The binder covers a largely nonpolar helical face, edged with charged side chains, on a CoA-binding domain-containing protein from Gammaproteobacteria. The target sequence may represent just one domain of that protein, and the binder is a helical minibinder of 71 residues. All structures and changes in binding described here come from computation, not experiment.

Target: MSTELIHDRYDLEEHKIVETLKKVKTIALIGASSKPERDSYKVMSFLINEGYQVFPINPLLSGTTIMEQKVYGCLGDVPSPIDMLDVFRQSKYLYDIVVEATQANITTIWTQLGVTEASAELLAIKSGITMIVNRCPAIEIPRLKLALNTD

Starting binder: PSEALKILKEEYEKFSEEEKKKAEKMPAEVYKILKKVKNVEELLKIFKLAIKQGRKELASYVIYYAVKSNQ

This is the structural model for those sequences.
Amino acid sequence: MSTELIHDRYDLEEHKIVETLKKVKTIALIGASSKPERDSYKVMSFLINEGYQVFPINPLLSGTTIMEQKVYGCLGDVPSPIDMLDVFRQSKYLYDIVVEATQANITTIWTQLGVTEASAELLAIKSGITMIVNRCPAIEIPRLKLALNTD
Amino acid sequence: PSEALKILKEEYEKFSEEEKKKAEKMPAEVYKILKKVKNVEELLKIFKLAIKQGRKELASYVIYYAVKSNQ
């Protein structure tokens, strides 16, 4: 009978997610939108309400504001250290986003639901970047808080 | 043979023949990155991370490469 050794030792994903969400303070949100119906807008609102500092990134909206936050055209324009990326772009852009993150010394990348690309994910791992893939903080934070608070 | 390779070989046998055949045809850019990974211990770490993230197709590329390149 094969053991579930990997499941026993690697059922720590929730701990990794919790540790990341507790440690991170500044988030650059890539693919930001000013339209309230967009998921990036809704999640940006959620993150601000949770107490994170959010820097929306969108080259087409640079110099405008979203929820009173200045929109930056690229990661290099953000005047503060960035603890984590939150990525709402199509998967085909993820590799270049990982390259940009390494150049900006960003060590944590969170990709939203449906944003996955094998070569980008491998590049991030090789570069020492912590990746949380195909997850949403607006789902994970309530789920983890309820699990932590129920008993 | 290292303990990491033993684990990878055991896990490889849990993949279907269809999954193994798809992994043989992994994208060239994936293969290029895997070829630069220094050792089988690092390949095992990458495999485990891919499994934890629910990225089974990525995990199949990693484990196929690890097993076939370390025979």
């Amino acid at each position: 009978m094969s053991t579930e050794l990997i499941h026993d030792r690697y059922d720590l994903e929730e701990h990794k997610i919790v540790e990341t969400l507790k440690k991170v303070k500044t988030i650059a949100l890539i693919g930001a939108s000013s339209k309230p119906e967009r998921d990036s807008y809704k999640v940006m609102s959620f993150l601000i309400n949770e107490g994170y500092q959010v820097f929306p990134i969108n080259p087409l909206l640079s110099g405008t504001t979203i929820m009173e936050q200045k929109v930056y055209g690229c990661l290099g324009d953000v005047p503060s250290p960035i603890d984590m990326l939150d990525v709402f772009r199509q998967s085909k852009y993820l590799y270049d986003i990982v390259v940009e993150a390494t150049q900006a010394n960003i060590t944590t990348i969170w990709t939203q639901l449906g944003v996955t690309e094998a070569s980008a994910e491998l590049l991030a791992i090789k570069s020492g970047i912590t990746m949380i893939v195909n997850r949403c903080p607006a789902i994970e934070i309530p789920r983890l808080k309820l699990a932590l608070n129920t008993d | 043979p290292s303990e990491a390779l033993k684990i990878l070989k055991e896990e490889y046998e849990k993949f279907s023949e269809e999954e193994k055949k798809k992994a043989e045809k992994m994208p060239a850019e994936v293969y290029k990155i895997l070829k630069k990974v220094k050792n089988v211990e690092e390949l095992l770490k990458i495999f485990k991370l891919a499994i934890k993230q629910g990225r089974k197709e990525l995990a199949s590329y990693v484990i196929y490469y690890a097993v076939k390149s370390n025979q």

At the start, binder residues V30, I33 and L34 lie against target L122, with V30 also reaching A118 and S119, and I33 reaching S119. Binder I46 and L49 rest on target I125, while binder L58 spans target A118, E121 and L122. Binder R55 forms a salt bridge with target E121. The binder's Y61 meets target A118, and its K52 meets target L12 and E13. Each mutant is made from the current lead, the best binder up to that point, and is compared with it.

## I33N

With I33N, the binder ranks lower than the starting design. The isoleucine sits against target S119 and L122, whereas the mutant cannot be placed reliably on the target. A short, polar asparagine may give up that packing without supplying anything in return. The starting design remains the current lead.

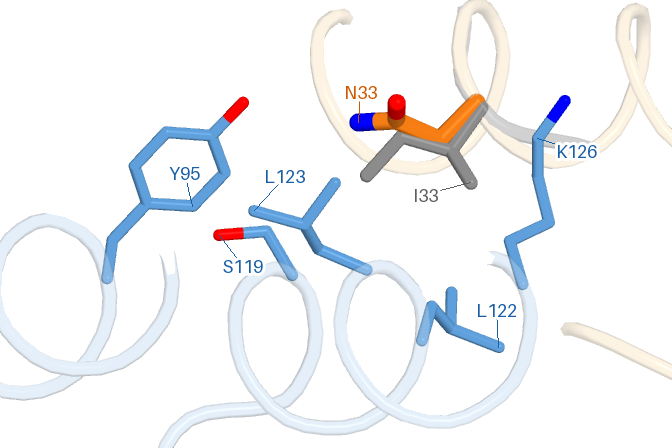
I33N overlaid on the earlier pose near target Y95, S119, L122 and K126, with the old side chain gray, the new one orange and target residues blue. Here and below, any dashes link polar atoms that lie close in one sampled model; only those that persist from model to model count as bonds in the text.

## E42D/R55T

The E42D/R55T mutant is far less likely to bind, by the model, and is dropped. Binder E42 has no consistent target contact, but R55 lies against target T116 and pairs with E121. Threonine is uncharged and much shorter, which makes R55T the likelier cause, although the substitutions are not separated and the mutant has no dependable pose.

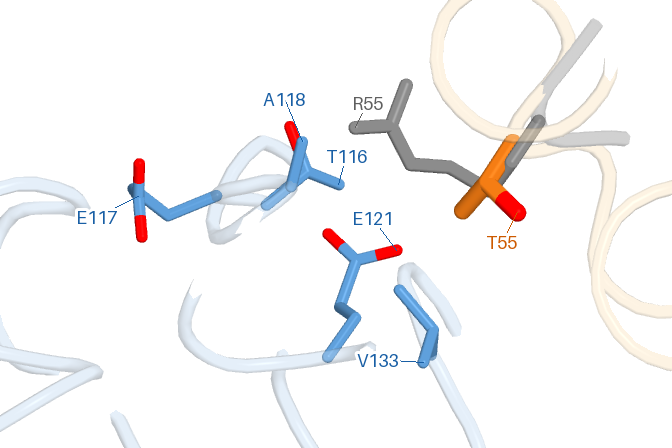
R55T superimposed on the earlier pose, beside target T116, A118 and E121.

## E29G/R55K

The modelled interaction gets much stronger with E29G/R55K, and this mutant becomes the current lead. Binder position 29 only grazes target S119, before and after. At 55, lysine keeps the salt bridge to target E121, leaves T116, and adds packing on I125 and a hydrogen bond to the M131 backbone. Binder I46 moves from target I125 to K126. The contacts suggest that the slimmer lysine suits this site, though a contribution from the glycine cannot be excluded.

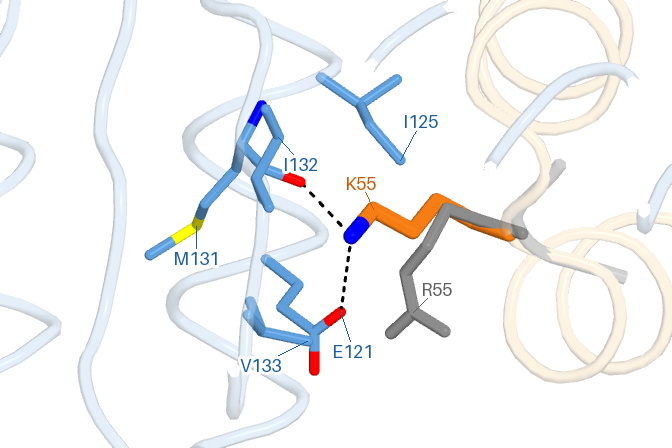
R55K among target E121, I125 and M131, with the old binder laid onto the new pose.

## I33E/L58W

I33E/L58W ranks higher, and both substitutions are carried forward. In a shifted pose, binder E33 still touches target L122, and it gains a hydrogen bond to Y95 and a salt bridge with K126. Binder W58 keeps the leucine's contacts with target E121 and L122, extends to A118 and I125, and hydrogen-bonds to the A118 backbone. A broad indole ring with an NH donor seems well matched to this helical face, but either substitution could account for the gain.

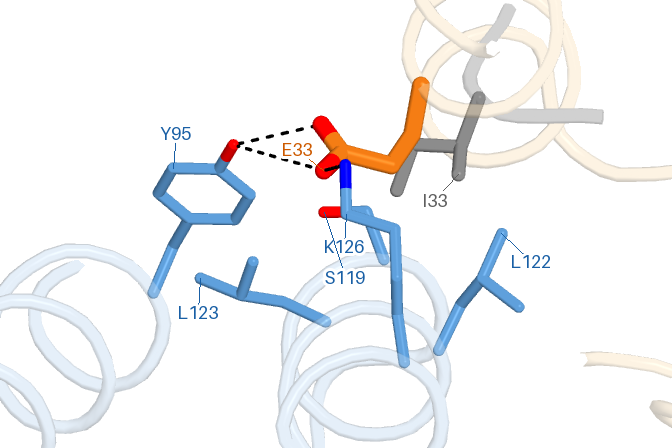
I33E with target Y95, S119, L122 and K126.

## K36R/A50L

By the model, K36R/A50L makes binding much less likely, so neither substitution is kept. Binder K36 only brushes target Y95, while A50 sits directly against target I125. Leucine may be too large for the space that alanine fills, but there is no trustworthy pose or single substitution to confirm this.

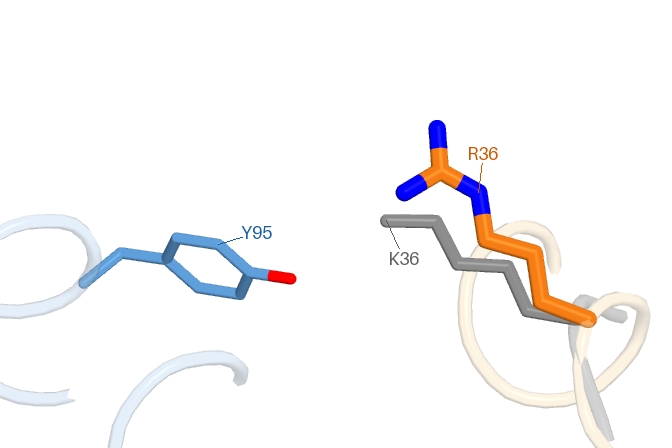
K36R overlaid on the earlier pose, next to target Y95.

## V30R/L49F

V30R/L49F weakens the modelled interaction and is set aside. Binder position 30 trades packing on target A118 for a salt bridge with E121, and binder F49 settles on target I125 and K126, which the leucine only skims. The pose also moves, separating binder P27 from target A118 and binder E33 from target Y95. These losses may outweigh the attractive new contacts.

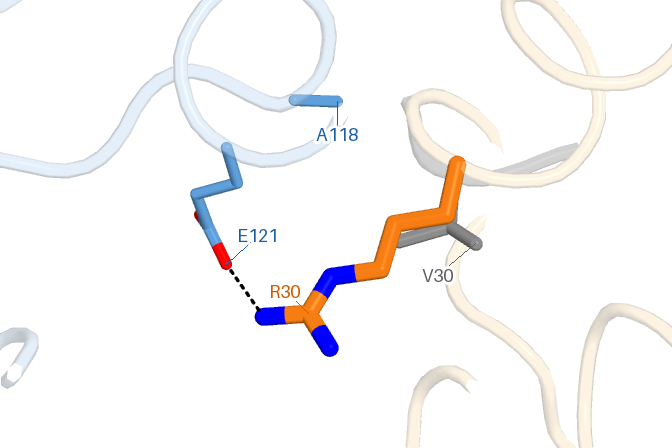
V30R near target A118 and E121, with the old binder superimposed on the new pose.

## E33H

The E33H mutant ranks below the current lead, which keeps its glutamate. Histidine rests on target S119 and gives up the hydrogen bond to Y95, the salt bridge with K126 and the packing on L122. As the binder shifts, its P27, V30 and L34 lose contacts, while I46, Q53 and K56 gain others. A polar, mostly neutral ring plausibly offers neither the charge pairing of glutamate nor good hydrophobic packing.

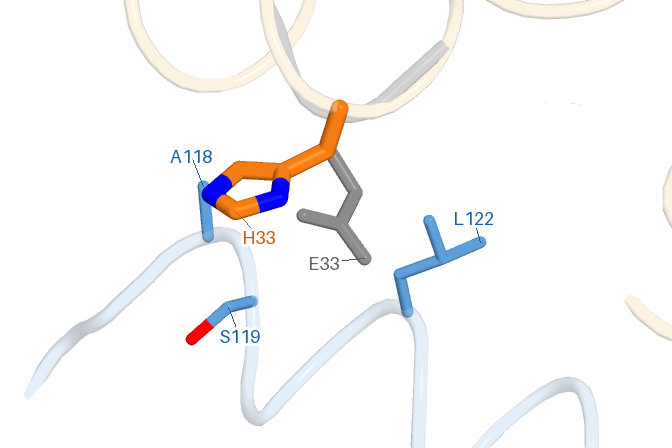
E33H beside target A118, S119 and L122, with the old binder placed on the new pose.

## P27Y

P27Y leaves the ranking about the same and is not adopted. The proline, in a binder loop, touches target A118, whereas the tyrosine finds no lasting partner. In the altered pose, binder I46 and L49 gain packing on target L122 and I125 respectively, binder E33 moves from target Y95 to A118, and binder V30 leaves A118. Gains and losses may roughly cancel.

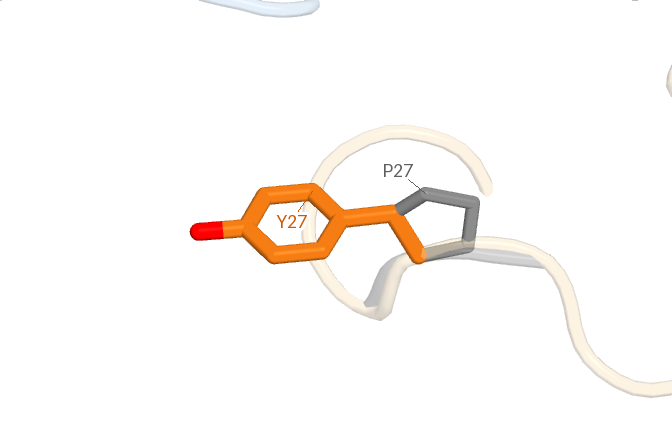
P27Y with the old binder laid onto the new pose and no target residue near enough to draw.

## V62Y

With V62Y, the modelled interaction becomes far weaker, and valine stays. The tyrosine packs against target L122, which the valine hardly reaches, but the binder is repositioned. Its P27 and V30 leave target A118 and its E33 loses the hydrogen bond to target Y95, while its L49, Q53 and K55 gain contacts. The large ring may disturb how the binder sits, though the contacts do not explain so large a drop.

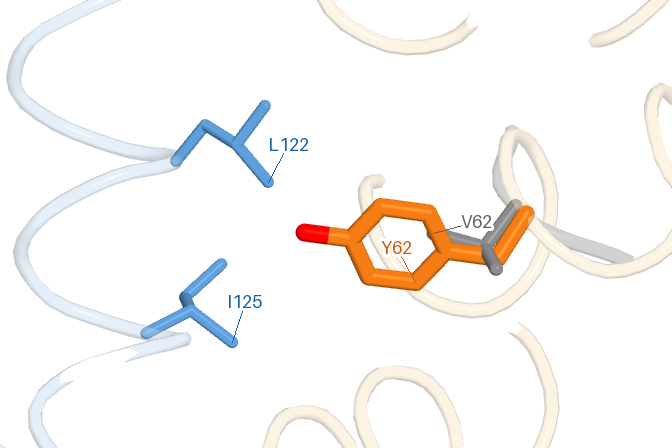
V62Y against target L122 and I125, with the old binder overlaid on the new pose.

## E33L

E33L is more likely to bind, by the model, and takes over as the current lead. Leucine abandons the glutamate's polar contacts with target Y95 and K126 and lies on A118 and S119 instead. The pose shifts so that binder I46 meets target L122, binder L49 meets target I125, and binder Q53 hydrogen-bonds to the I125 backbone, while binder P27, V30 and L34 lose contacts. Hydrophobic packing in this arrangement appears to be worth more than the polar pairings it replaces.

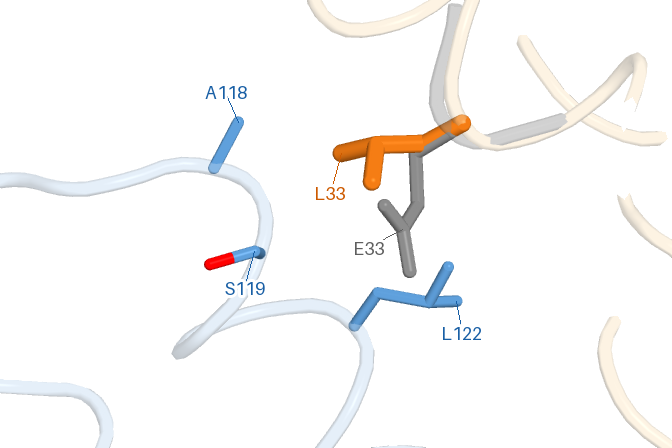
E33L near target A118, S119 and L122, with the old binder superimposed on the new pose.

## L33Y/G54F

L33Y/G54F ranks far lower and is discarded. In the current lead, binder L33 fits against target A118 and S119, and binder G54 is only marginally in touch with target L12 and E13. No reliable placement emerges for the mutant. Tyrosine could be too bulky at 33, or replacing the glycine could strain the loop that carries binder K55.

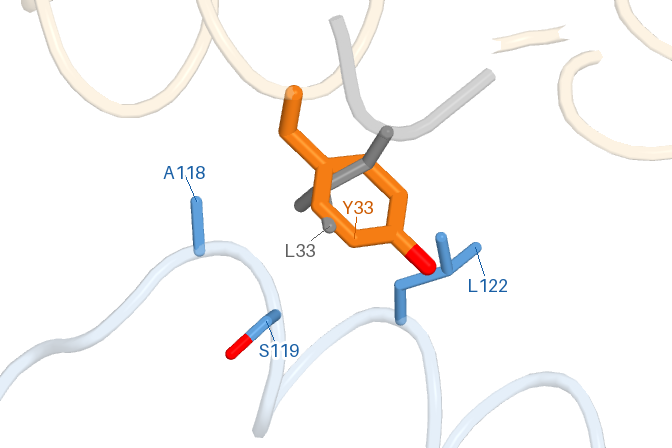
L33Y with target A118, S119 and L122.

## E42G/I46Q

Predicted binding is far less likely for E42G/I46Q, leaving the current lead unchanged. Binder E42 merely grazes target K126, but I46 packs against both L122 and K126. The mutant's pose is too uncertain to read. Glutamine puts a polar group at a hydrophobic contact and glycine tends to destabilize a helix, so both substitutions may contribute.

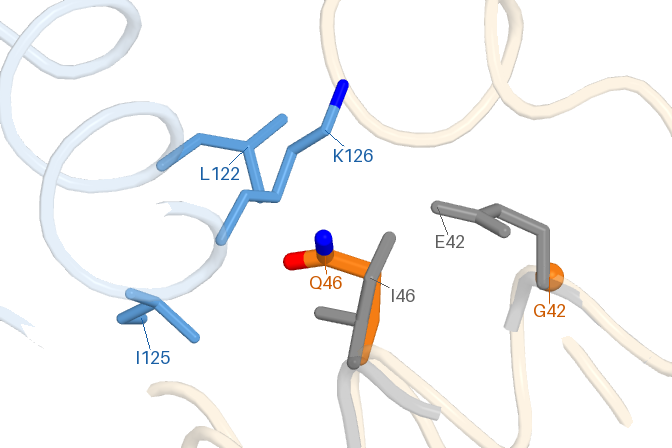
I46Q and E42G overlaid on the earlier pose, near target L122, I125 and K126.

## K52E

K52E greatly weakens the modelled interaction and is not retained. Both the lysine and the glutamate make only glancing contact with target K16, and although the pose shifts, the contacts do not explain the result. Longer-range electrostatics may matter, since this region of the target includes acidic residues such as E13.

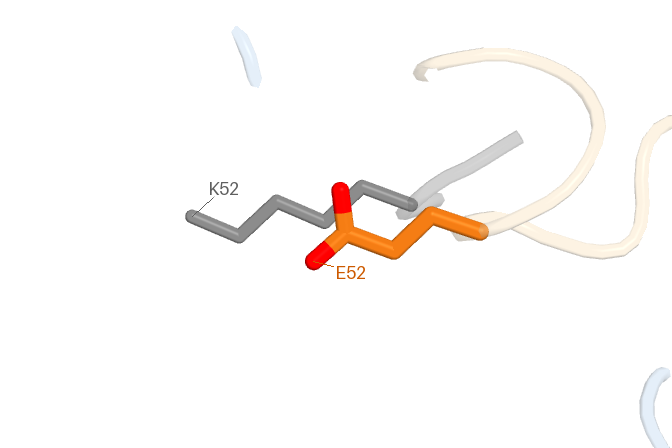
K52E, with no target residue close enough to be shown.

## E42R/K55T

The E42R/K55T mutant falls far down the ranking and is dropped. Binder K55 lies on target I125 and hydrogen-bonds to the M131 backbone, whereas binder E42 scarcely meets target K126. The mutant has no credible pose, and threonine is probably too short to stand in for lysine. This echoes E42D/R55T, although both mutants also alter position 42.

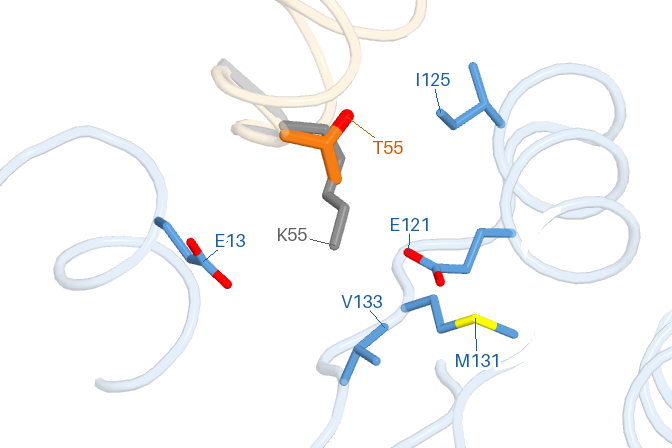
K55T superimposed on the earlier pose, among target E13, E121, I125 and M131.

## E42D/L49A

By the model, E42D/L49A is less likely to bind, and the current lead stands. The shorter D42 loses the faint contact with target K126. Binder A49 still touches target I125 in a shifted pose, but lacks the leucine's reach to K126. Reduced nonpolar coverage is a reasonable explanation, though the effect of L49A is not isolated.

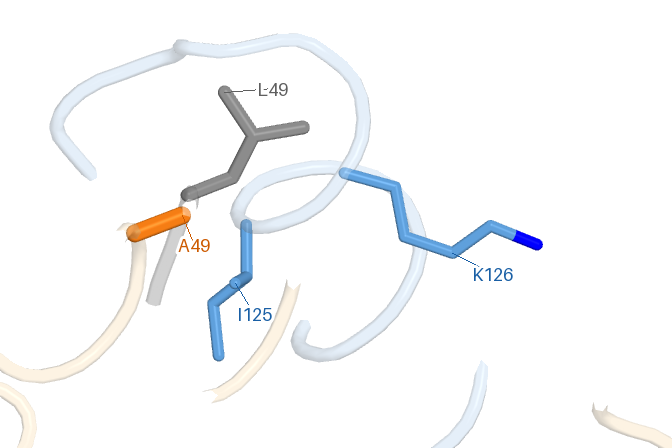
L49A beside target I125 and K126.

## F15L/W58Q

The modelled interaction gets weaker with F15L/W58Q, which is not carried forward. Binder position 15 goes from no stable contact to a slight touch on target I6. At 58, tryptophan in the current lead covers target A118, E121, L122 and I125 and hydrogen-bonds to E121. Glutamine keeps the packing except on A118, and bonds to the A118 backbone instead. The pose changes too, with binder L33 moving onto target L122 and binder I46 leaving it. The smaller, polar side chain probably buries this surface less well, though F15L could also affect the binder's fold.

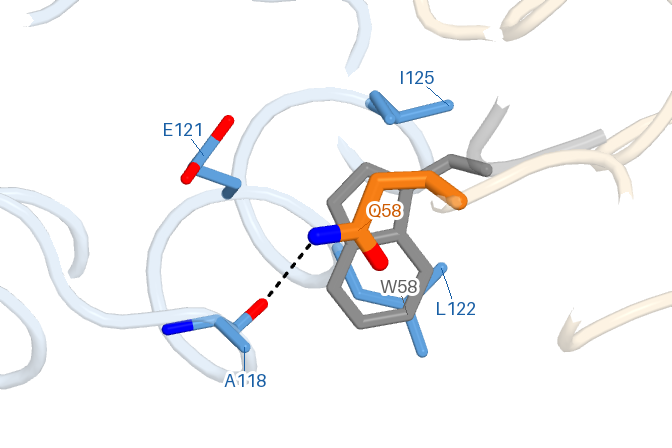
W58Q with target A118, E121, L122 and I125.

## A50V/Q53W

A50V/Q53W ranks much lower, and neither substitution is kept. Binder A50 and Q53 both rest on target I125, and Q53 also hydrogen-bonds to its backbone. Enlarging both side chains may crowd I125 while removing the amide that makes this bond. With no convincing pose for the mutant, that remains an inference.

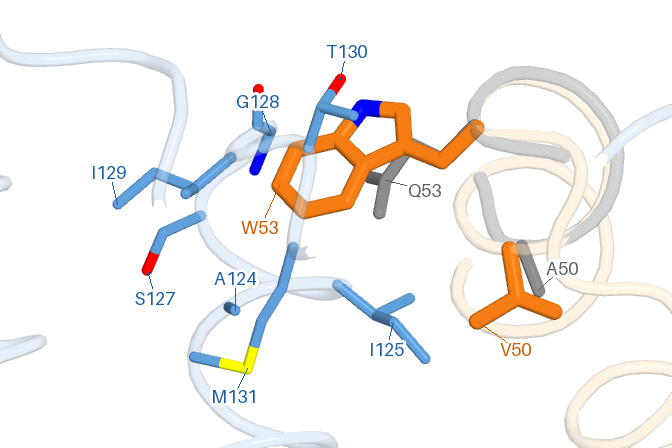
Q53W and A50V overlaid on the earlier pose, near target A124, I125, G128 and M131.

## The best design and what the predictions favor

The best design overall is the lead reached with E33L. It differs from the start by E29G/I33L/R55K/L58W, ranks far higher than the start, and has a confidently predicted interface.

Final binder: PSEALKILKEEYEKFSEEEKKKAEKMPAGVYKLLKKVKNVEELLKIFKLAIKQGKKEWASYVIYYAVKSNQ

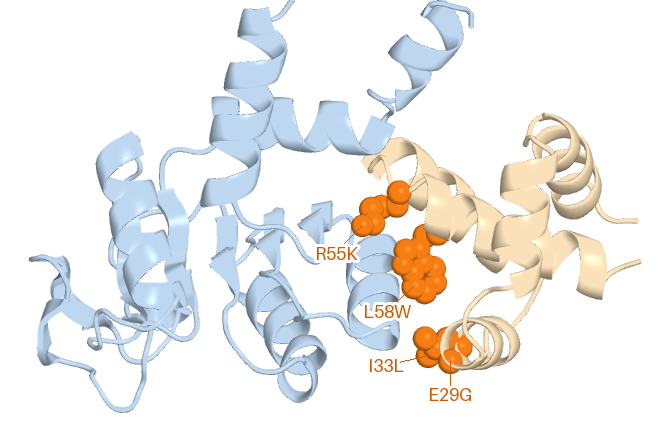
The final complex, with the target pale blue, the binder pale orange and the side chains that differ from the start as orange spheres.

The predictions favor a binder that covers the target helix from A118 to K126 with well-fitted nonpolar side chains. Tryptophan at binder position 58 spans target A118, E121, L122 and I125. Around it, aliphatic residues complete the cover: binder L33 on target A118 and S119, binder I46 on target L122 and K126, and binder L49 on target I125 and K126. A small alanine at binder position 50 appears to leave room for target I125. The evidence is most direct at binder position 33, where single substitutions rank leucine above glutamate and glutamate above histidine. Most other preferences rest on paired substitutions and are less certain.

At the edge of this patch, the predictions favor long polar side chains that reach the target backbone, with binder Q53 bonding to target I125 and binder K55 to target M131. On the binder, they disfavor asparagine at 33, glutamate at 52 and tyrosine at 62. Less directly, they argue against threonine at 55, glutamine at 46 or 58, alanine at 49, and extra bulk at 50, 53 or 54. A new salt bridge or aromatic contact is not enough to raise the ranking, and is best judged alongside what the rest of the modelled interface gains or loses.